Target (sporulation protein from Rhodothermales bacterium): MGFLDKLKAAAAVITGSSADVTLSPGPLVRGVPMPIDVKAVIGPKDVMCAGVYLKVAGLEEVEVPATAIRAGQVGGPVHAQSNTFEMTRPVAEAQVLQAGRAYEWTVEITLPLEVPPLYEGPMARHRIRAMAGIDCTGNDPDSGWVDLRPA
Starting binder (a minibinder of 67 residues): SKEEKLRKFREKLKEIIEEARESGEEDNDPVLIAMVELAIEVSEEGEVPQSELIQLVMEAMREYRKQ

Co-folded model of the target and the binder:
């Protein structure tokens, strides 16, 4: 059993298999509205949806190898993470999502300019990612976290 | 005290930023390394955990990158 198979099985258990949620973000430019498409394909049973939501979060990571630290110093490597921001937006209101149907919504989000920009360097990076979910009884079906890409 | 050490550490991080800007340093890596080395040195004194100091380094680097 491979790593990918285990990951898919865990995602199915977490989502409860009531819907297959996918996220299609547009290109990211801070301060500019970014469209995000949310698609849900409902399984064999109706879903009593209390709402569809979108979460957006930034993750900054630092990884300084011991070889970068002055010789003879105790310490390193250094690994750290920090959430740079988090936001949640409504995508759709409470409704019954009918079995076997596909639903699509589009929402626009605008990240404030004070959110740090995306960057990738040898020892530090900042990723911004989004996830859509359906608020329902049990575990919420969701898209998983999807990295947002610059324009 | 822990609070005084944190205040002094923040001041030293600001000094590193000022020195980098005055020297015309455009590469983030040397600045990050200098801050991390300082955090390690301060953590060895035992009053502030290294993880807390590194979080302050990350905050300071965000400020530096805004330049």

The binder meets the target with two of its helices, helix 2 and helix 3. On the target, the site combines strands (E60 to V64, V78 to S82), a stretch around A68 to G72, and loop residues including Y119, P122 and M123.

In the starting design, helix 2 lays D29, L32, I33, V36, E37 and I40 along the site. L32 sits against the target's V62, V64 and M123, I33 against A68 and M123, and E37 forms a salt bridge with R70. Helix 3 adds I54, Q55, M58, R62 and R65. M58 covers a wide patch from E60 to S82, while R62 and R65 both pair with the acidic E60.

Everything here, structures and outcomes alike, is computed from modelled interfaces; nothing has been measured in a laboratory. Each variant is compared with the parent, meaning the best design so far.

## Variant 1: D29A/I33R

How does the D29A/I33R variant compare with the parent in its affinity for the target?

Prediction: it falls far short of the parent, which stays as it was.

Both changes are on helix 2. In the parent, D29 rests against the target's P122 and M123, and I33 against A68 and M123. The model finds no dependable placement for the variant, so its new contacts can't be read. A likely reason is that I33R puts a long, charged side chain where a greasy one met A68 and M123. D29A came along with it, so the two effects can't be separated.

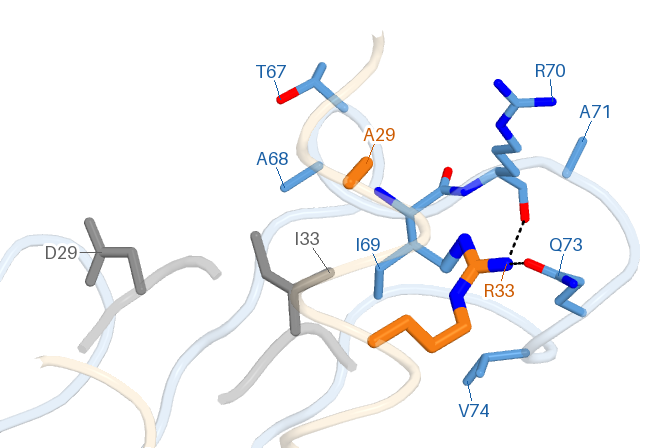
Close-up of D29A and I33R, with the old side chains gray, the new ones orange and target residues, including A68, I69 and R70, blue. Each close-up shows one of several predicted models, with close polar atoms joined by dashes; the discussion ignores those that don't recur across predictions.

## Variant 2: E44F/R62Y

Does E44F/R62Y compromise binding relative to the parent?

Prediction: yes, it compromises it severely. The parent is kept.

E44, late in helix 2, has only a slight contact with the target's V74. R62, on helix 3, does more: it forms a salt bridge with E60 and a hydrogen bond to S82. Tyrosine carries no positive charge, so R62Y gives up the pairing with E60, which probably hurts. The variant's pose is unsettled, and the share owed to E44F is unknown.

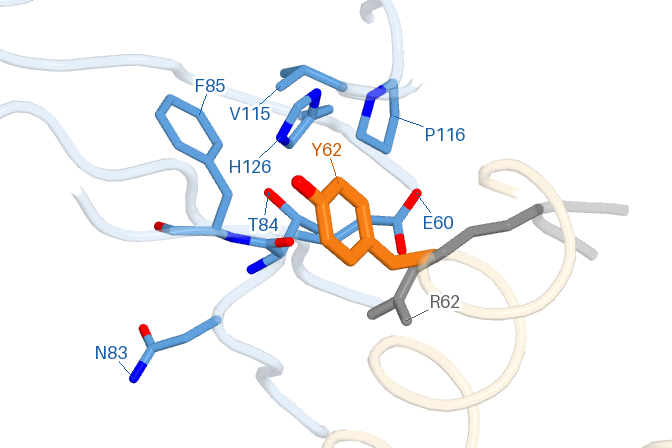
Close-up of R62Y, laid onto the earlier design's pose, with target residues including E60, T84 and P116.

## Variant 3: D29E/Q55F

Does D29E/Q55F strengthen the binding of the binder to the target?

Prediction: no, binding gets much weaker, and the parent remains in place.

D29E keeps the negative charge beside P122 and M123 but lengthens the side chain. Q55F, on helix 3, replaces a side chain that hydrogen-bonds to the backbone of the target's Q81. Phenylalanine's side chain can't form that bond, so its loss is a plausible cause. With no trustworthy pose and two changes at once, D29E can't be cleared or blamed.

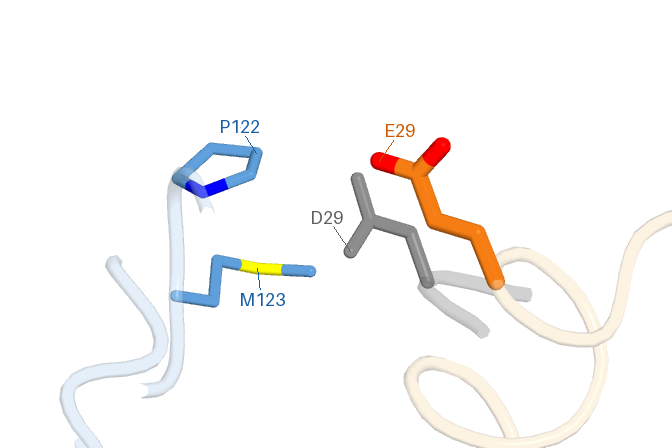
Close-up of D29E, laid onto the earlier design's pose, with target residues P122 and M123.

## Variant 4: E37N/I40V

How does the E37N/I40V variant compare with the parent in its affinity for the target?

Prediction: it outperforms the parent. Both changes are carried forward, and this variant becomes the new parent.

On helix 2, E37 had a salt bridge with the target's R70 and a hydrogen bond to that residue's backbone. N37 gives up the salt bridge, but its side chain now hydrogen-bonds to the backbone of both A68 and R70 and also rests against I69. V40 stays against I69, as I40 did. Elsewhere, Q55 gains a hydrogen bond to S82. The added polar contacts may outweigh the lost charge pair, though the separate contribution of I40V is unknown.

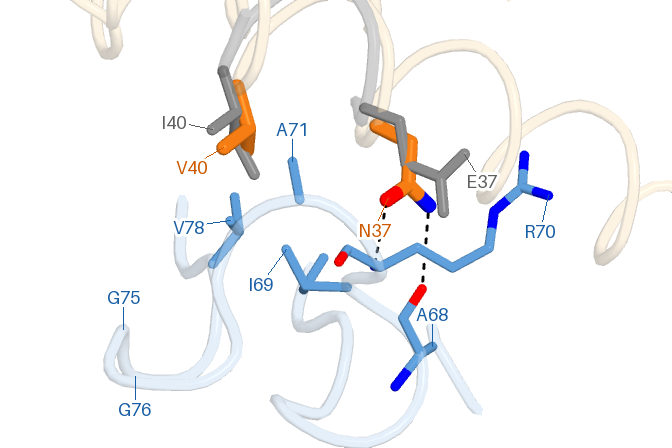
Close-up of E37N and I40V, with target residues including A68, I69 and R70.

## Variant 5: L32I/M58L

Does L32I/M58L compromise binding relative to the parent?

Prediction: yes, it compromises it severely. The parent doesn't change.

Both changes swap one greasy side chain for another. L32 on helix 2 touches the target's V62, V64 and M123; M58 on helix 3 reaches across E60, E61, V62, A80, Q81 and S82. Polarity barely changes, so the likelier issue is shape: isoleucine branches closer to the backbone than leucine, and leucine is shorter than methionine. No reliable pose is available to test this, or to say which change matters more.

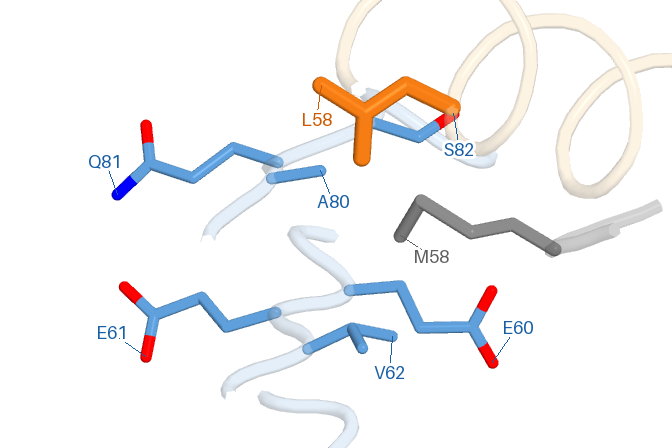
Close-up of M58L, laid onto the earlier design's pose, with target residues including E60, V62 and A80.

## Variant 6: D29F/L32M

Does D29F/L32M strengthen the binding of the binder to the target?

Prediction: no, binding gets much weaker, and the parent is retained.

These neighbours on helix 2 both touch the target's M123; D29 also meets P122, and L32 meets V62 and V64. D29F trades a small acidic side chain for a large aromatic one, which may be too bulky for the space. L32M stays greasy but is longer and more flexible. The model can't settle where the variant sits, so either change could be responsible.

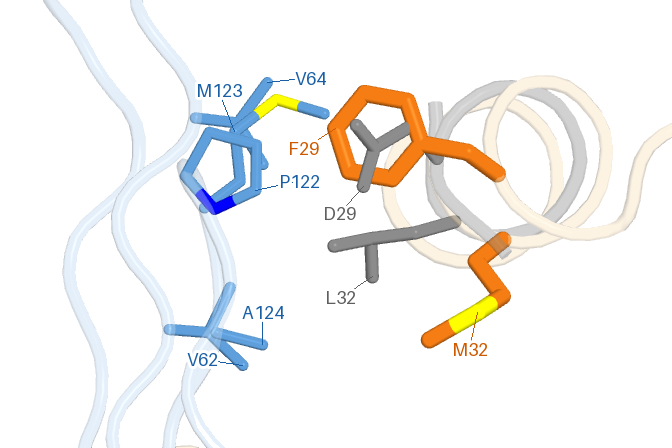
Close-up of D29F and L32M, laid onto the earlier design's pose, with target residues including V62, V64, P122 and M123.

## Variant 7: N37Q/I54M

How does the N37Q/I54M variant compare with the parent in its affinity for the target?

Prediction: it falls far short of the parent, which carries on unchanged.

N37 holds the backbone of the target's A68 and R70 through hydrogen bonds, and I54 on helix 3 sits against V78. Glutamine has the same amide group as asparagine on a longer side chain, so the group may no longer sit where the bonds need it. I54M also changes a side chain's shape, and without a firm pose the two can't be told apart.

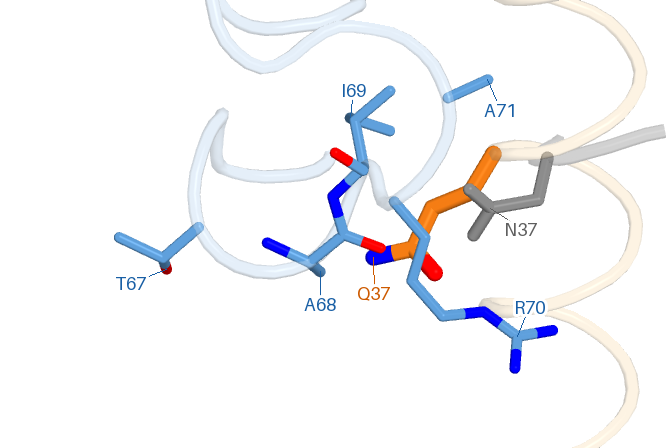
Close-up of N37Q, laid onto the earlier design's pose, with target residues including A68, I69 and R70.

## Variant 8: L32I/Q55N

Does L32I/Q55N compromise binding relative to the parent?

Prediction: yes, it compromises it severely. The parent stands.

L32I returns with a new partner. Q55 now hydrogen-bonds to both the backbone of the target's Q81 and to S82; asparagine offers the same amide on a shorter side chain, which may not reach both. L32I has now appeared in two poor variants, which raises suspicion without proving anything, since it has never been tried alone.

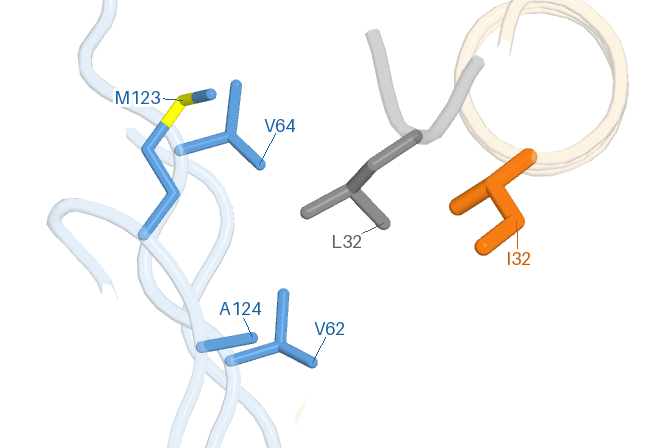
Close-up of L32I, laid onto the earlier design's pose, with target residues V62, V64, M123 and A124.

## Variant 9: I54F/Q55P

Does I54F/Q55P strengthen the binding of the binder to the target?

Prediction: no, binding gets weaker, and the parent is kept.

Here the pose can be read. F54 still meets the target's V78 and adds A80. P55 has no lasting contact, so both of Q55's hydrogen bonds, to the backbone of Q81 and to S82, disappear. R62 also loses its hydrogen bond to S82 and its contact with T84. The lost polar contacts probably cost more than the extra greasy contact returns, since proline's side chain can't form hydrogen bonds.

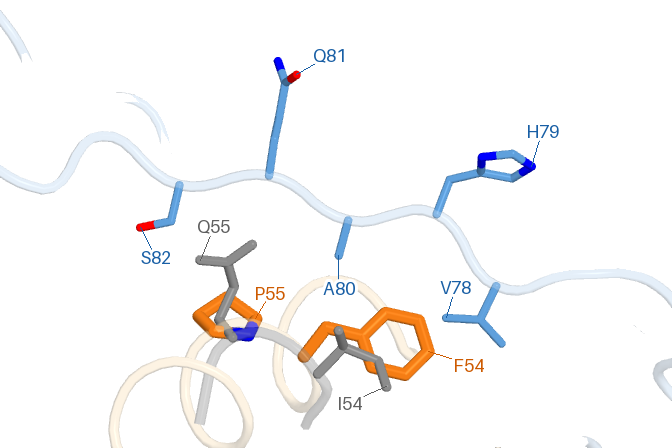
Close-up of I54F and Q55P, with target residues including V78, A80, Q81 and S82.

## Variant 10: D29N/M58L

How does the D29N/M58L variant compare with the parent in its affinity for the target?

Prediction: it falls far short of the parent, which is left as it is.

D29N is nearly the same size as the original but drops the negative charge beside the target's P122 and M123. M58L again shortens the side chain that spans E60 to S82. Either the lost charge or the reduced reach could matter; the model gives no dependable pose to decide between them.

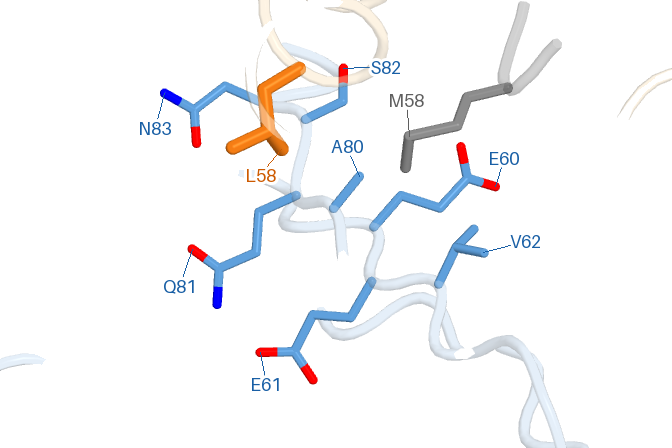
Close-up of M58L, laid onto the earlier design's pose, with target residues including E60, V62, A80 and S82.

## Variant 11: K14Q/I33V

Does K14Q/I33V compromise binding relative to the parent?

Prediction: no, it's an improvement. Both changes are carried forward into a new parent.

K14 is on helix 1 and has no lasting contact with the target, before or after the change. V33 touches the same residues as I33 did, A68 and M123. The slightly smaller valine may simply fit that patch better, but the listed contacts are unchanged and don't explain the gain, nor do they show which change brings it.

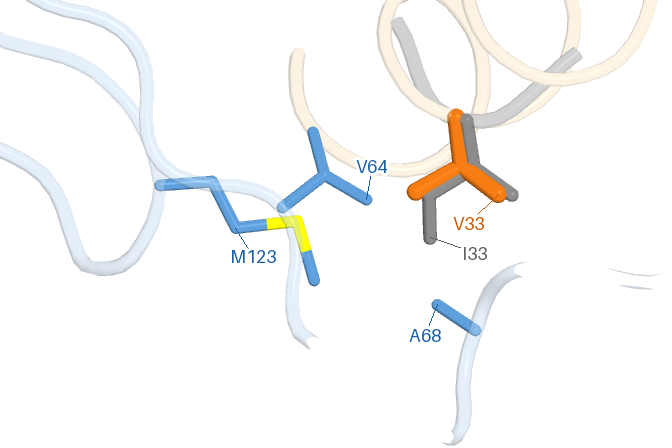
Close-up of I33V, with target residues V64, A68 and M123.

## Variant 12: N37Y/Q50E

Does N37Y/Q50E strengthen the binding of the binder to the target?

Prediction: no, binding gets much weaker, so the parent holds.

N37 is the helix 2 residue bonded to the backbone of the target's A68 and R70. Tyrosine is far larger and lacks the amide, so it probably can't replace those contacts. Q50, at the start of helix 3, only grazes V78, and Q50E adds a negative charge there. The pose is too uncertain to rule out a part for Q50E.

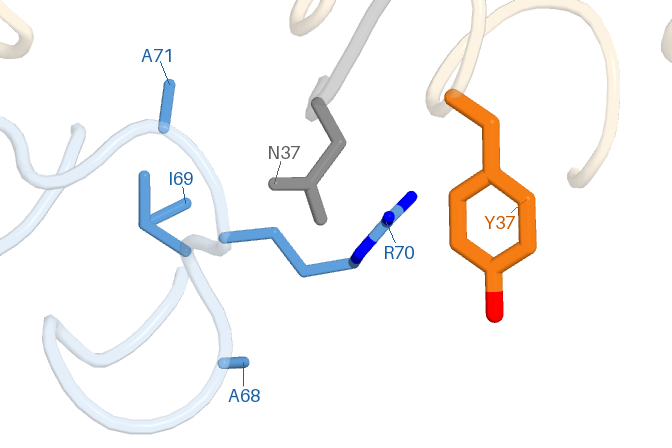
Close-up of N37Y, laid onto the earlier design's pose, with target residues A68, I69, R70 and A71.

## Variant 13: D29N/N37S

How does the D29N/N37S variant compare with the parent in its affinity for the target?

Prediction: it falls far short of the parent, which remains the reference.

N37S keeps a polar group but on a shorter side chain, which may not reach the backbone of the target's A68 and R70. D29N again removes the charge near P122 and M123. Both positions touch the target in the parent, and no settled pose shows which loss weighs more.

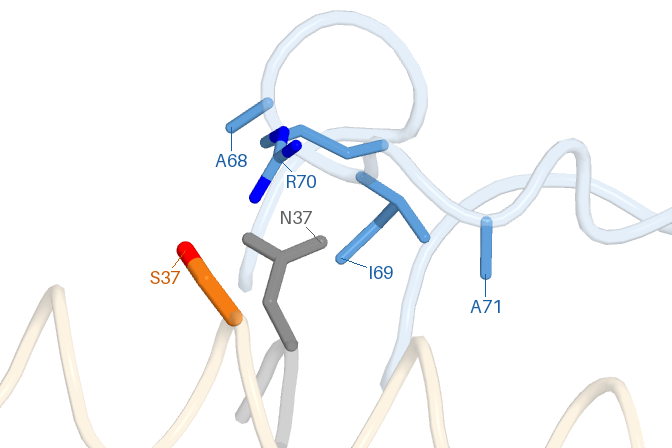
Close-up of N37S, laid onto the earlier design's pose, with target residues A68, I69, R70 and A71.

## Variant 14: D29Y/E44M

Does D29Y/E44M compromise binding relative to the parent?

Prediction: yes, it compromises it severely. The parent is unchanged.

D29Y puts a bulky aromatic ring where a small acid met the target's P122 and M123, and crowding is a reasonable suspicion. E44 has just a light contact with A71, so E44M has less to lose, but it isn't tested alone. The variant's own contacts can't be read with any confidence.

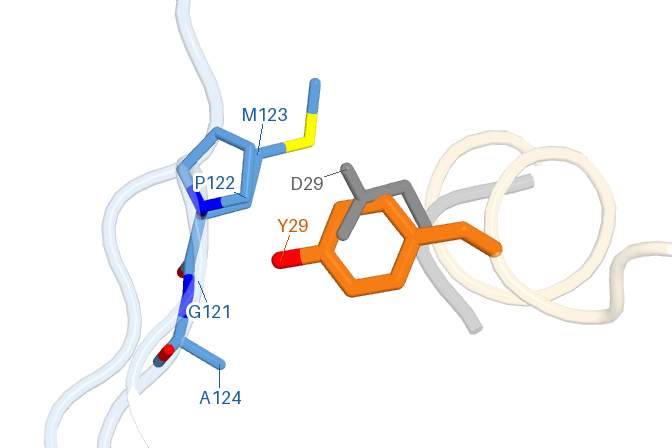
Close-up of D29Y, laid onto the earlier design's pose, with target residues G121, P122, M123 and A124.

## Variant 15: E18K/A34E

Does E18K/A34E strengthen the binding of the binder to the target?

Prediction: yes, it strengthens binding. Both changes are carried forward, giving a new parent.

A34, on helix 2, had no lasting contact with the target. E34 forms a salt bridge with R70, and the binder's existing E41 now forms one too. Opposite charges attract, so this is a likely source of the gain, and N37 keeps its place between them. E18K, on helix 1, touches nothing on the target, and its share is unknown.

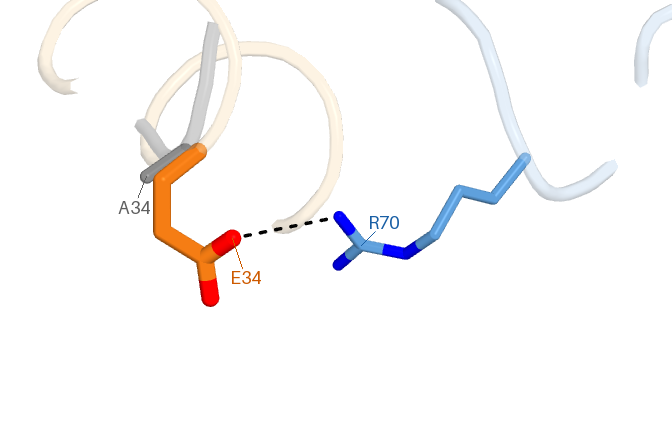
Close-up of A34E, with target residue R70.

## Variant 16: P30V/E59K

How does the P30V/E59K variant compare with the parent in its affinity for the target?

Prediction: it falls far short of the parent, which stays in place.

Neither P30, near the start of helix 2, nor E59, on helix 3, has a lasting contact with the target. The contacts therefore don't explain the drop. Proline is unusually rigid, so P30V may disturb the binder's own shape, but E59K also reverses a charge.

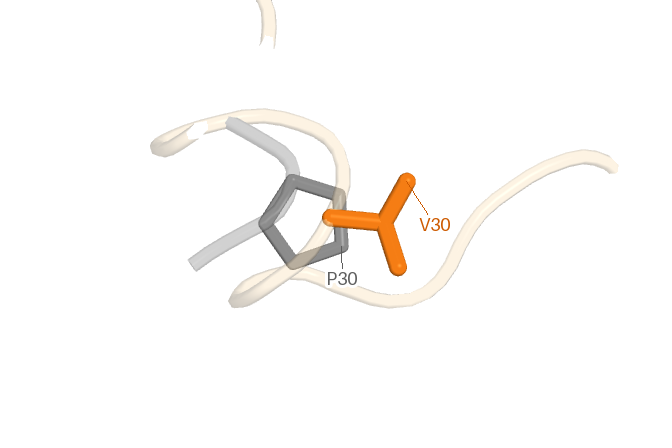
Close-up of P30V, laid onto the earlier design's pose, with no target residue close enough to be drawn.

## Variant 17: N28H/E59K

Does N28H/E59K compromise binding relative to the parent?

Prediction: no, it matches it. With no gain, the parent is kept.

N28 and E59 have no lasting contact with the target, and neither do H28 and K59, which fits the flat result. The variant also informs the previous one: E59K is tolerated here, so suspicion there shifts towards P30V.

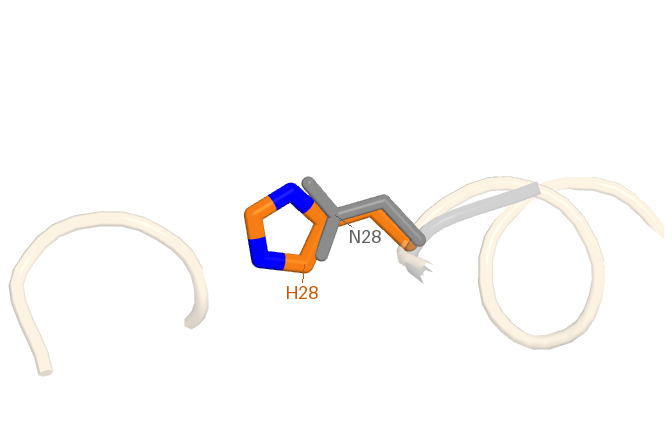
Close-up of N28H, with no target residue close enough to be drawn.

## Variant 18: K2R/P30V

Does K2R/P30V strengthen the binding of the binder to the target?

Prediction: no, binding gets much weaker, and the parent stays.

K2, near the start of helix 1, is away from the target, and K2R keeps its positive charge. P30V is the change shared with the earlier poor variant, which makes it the likelier cause. As P30 doesn't touch the target either, an effect on the binder's own fold is an inference, not something the contacts show.

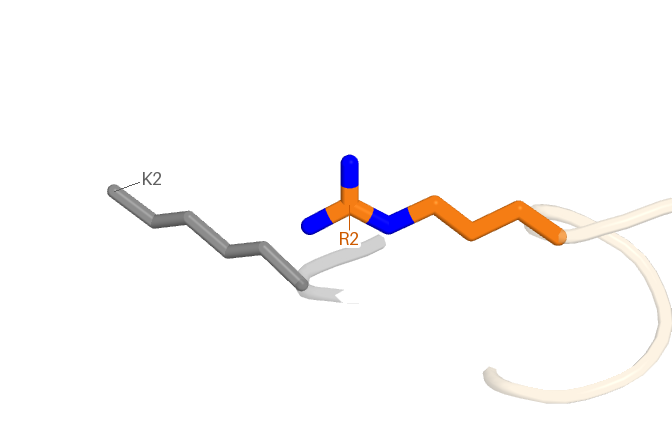
Close-up of K2R, laid onto the earlier design's pose, with no target residue close enough to be drawn.

## The final design

The best design is the parent from variant 15, carrying K14Q, E18K, I33V, A34E, E37N and I40V. It is predicted to bind far better than the starting design, with a confidently modelled interface.

Final binder: SKEEKLRKFREKLQEIIKEARESGEEDNDPVLVEMVNLAVEVSEEGEVPQSELIQLVMEAMREYRKQ

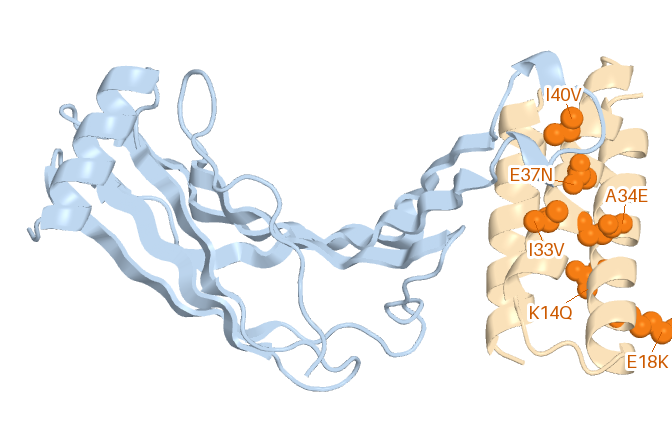
The whole final complex, with the target pale blue, the binder pale orange and the side chains that differ from the start shown as orange spheres.

## What this target wants from a binder

The predictions favor a greasy strip with close-fitting shapes. L32, V33, V36, I54 and M58 meet target residues such as V62, V64, V78, A80 and M123. Valine does well at 33, while arginine there appears in a poor variant. At 32 and 58, even greasy substitutes appear only in poor variants, though always with a second change.

Around the target's R70, they favor asparagine at 37, bonding to the backbone of A68 and R70, with acids at 34 and 41 supplying charge. Glutamine, serine and tyrosine at 37 all come out far worse, each alongside another change.

On helix 3, the favored pattern is glutamine at 55 for Q81 and S82, and arginine at 62 and 65 for the acidic E60. Position 65 was never varied, so its value is inferred from its contacts alone.

Keep D29: alanine, glutamate, asparagine, phenylalanine and tyrosine all appear in far weaker variants, though never alone. Keep P30 as well, despite its lack of target contact, since P30V fares badly with two different partners. What to avoid, then, is bulk or altered charge at 29, lost hydrogen bonds at 37 and 55, and the assumption that a residue away from the target is free to change.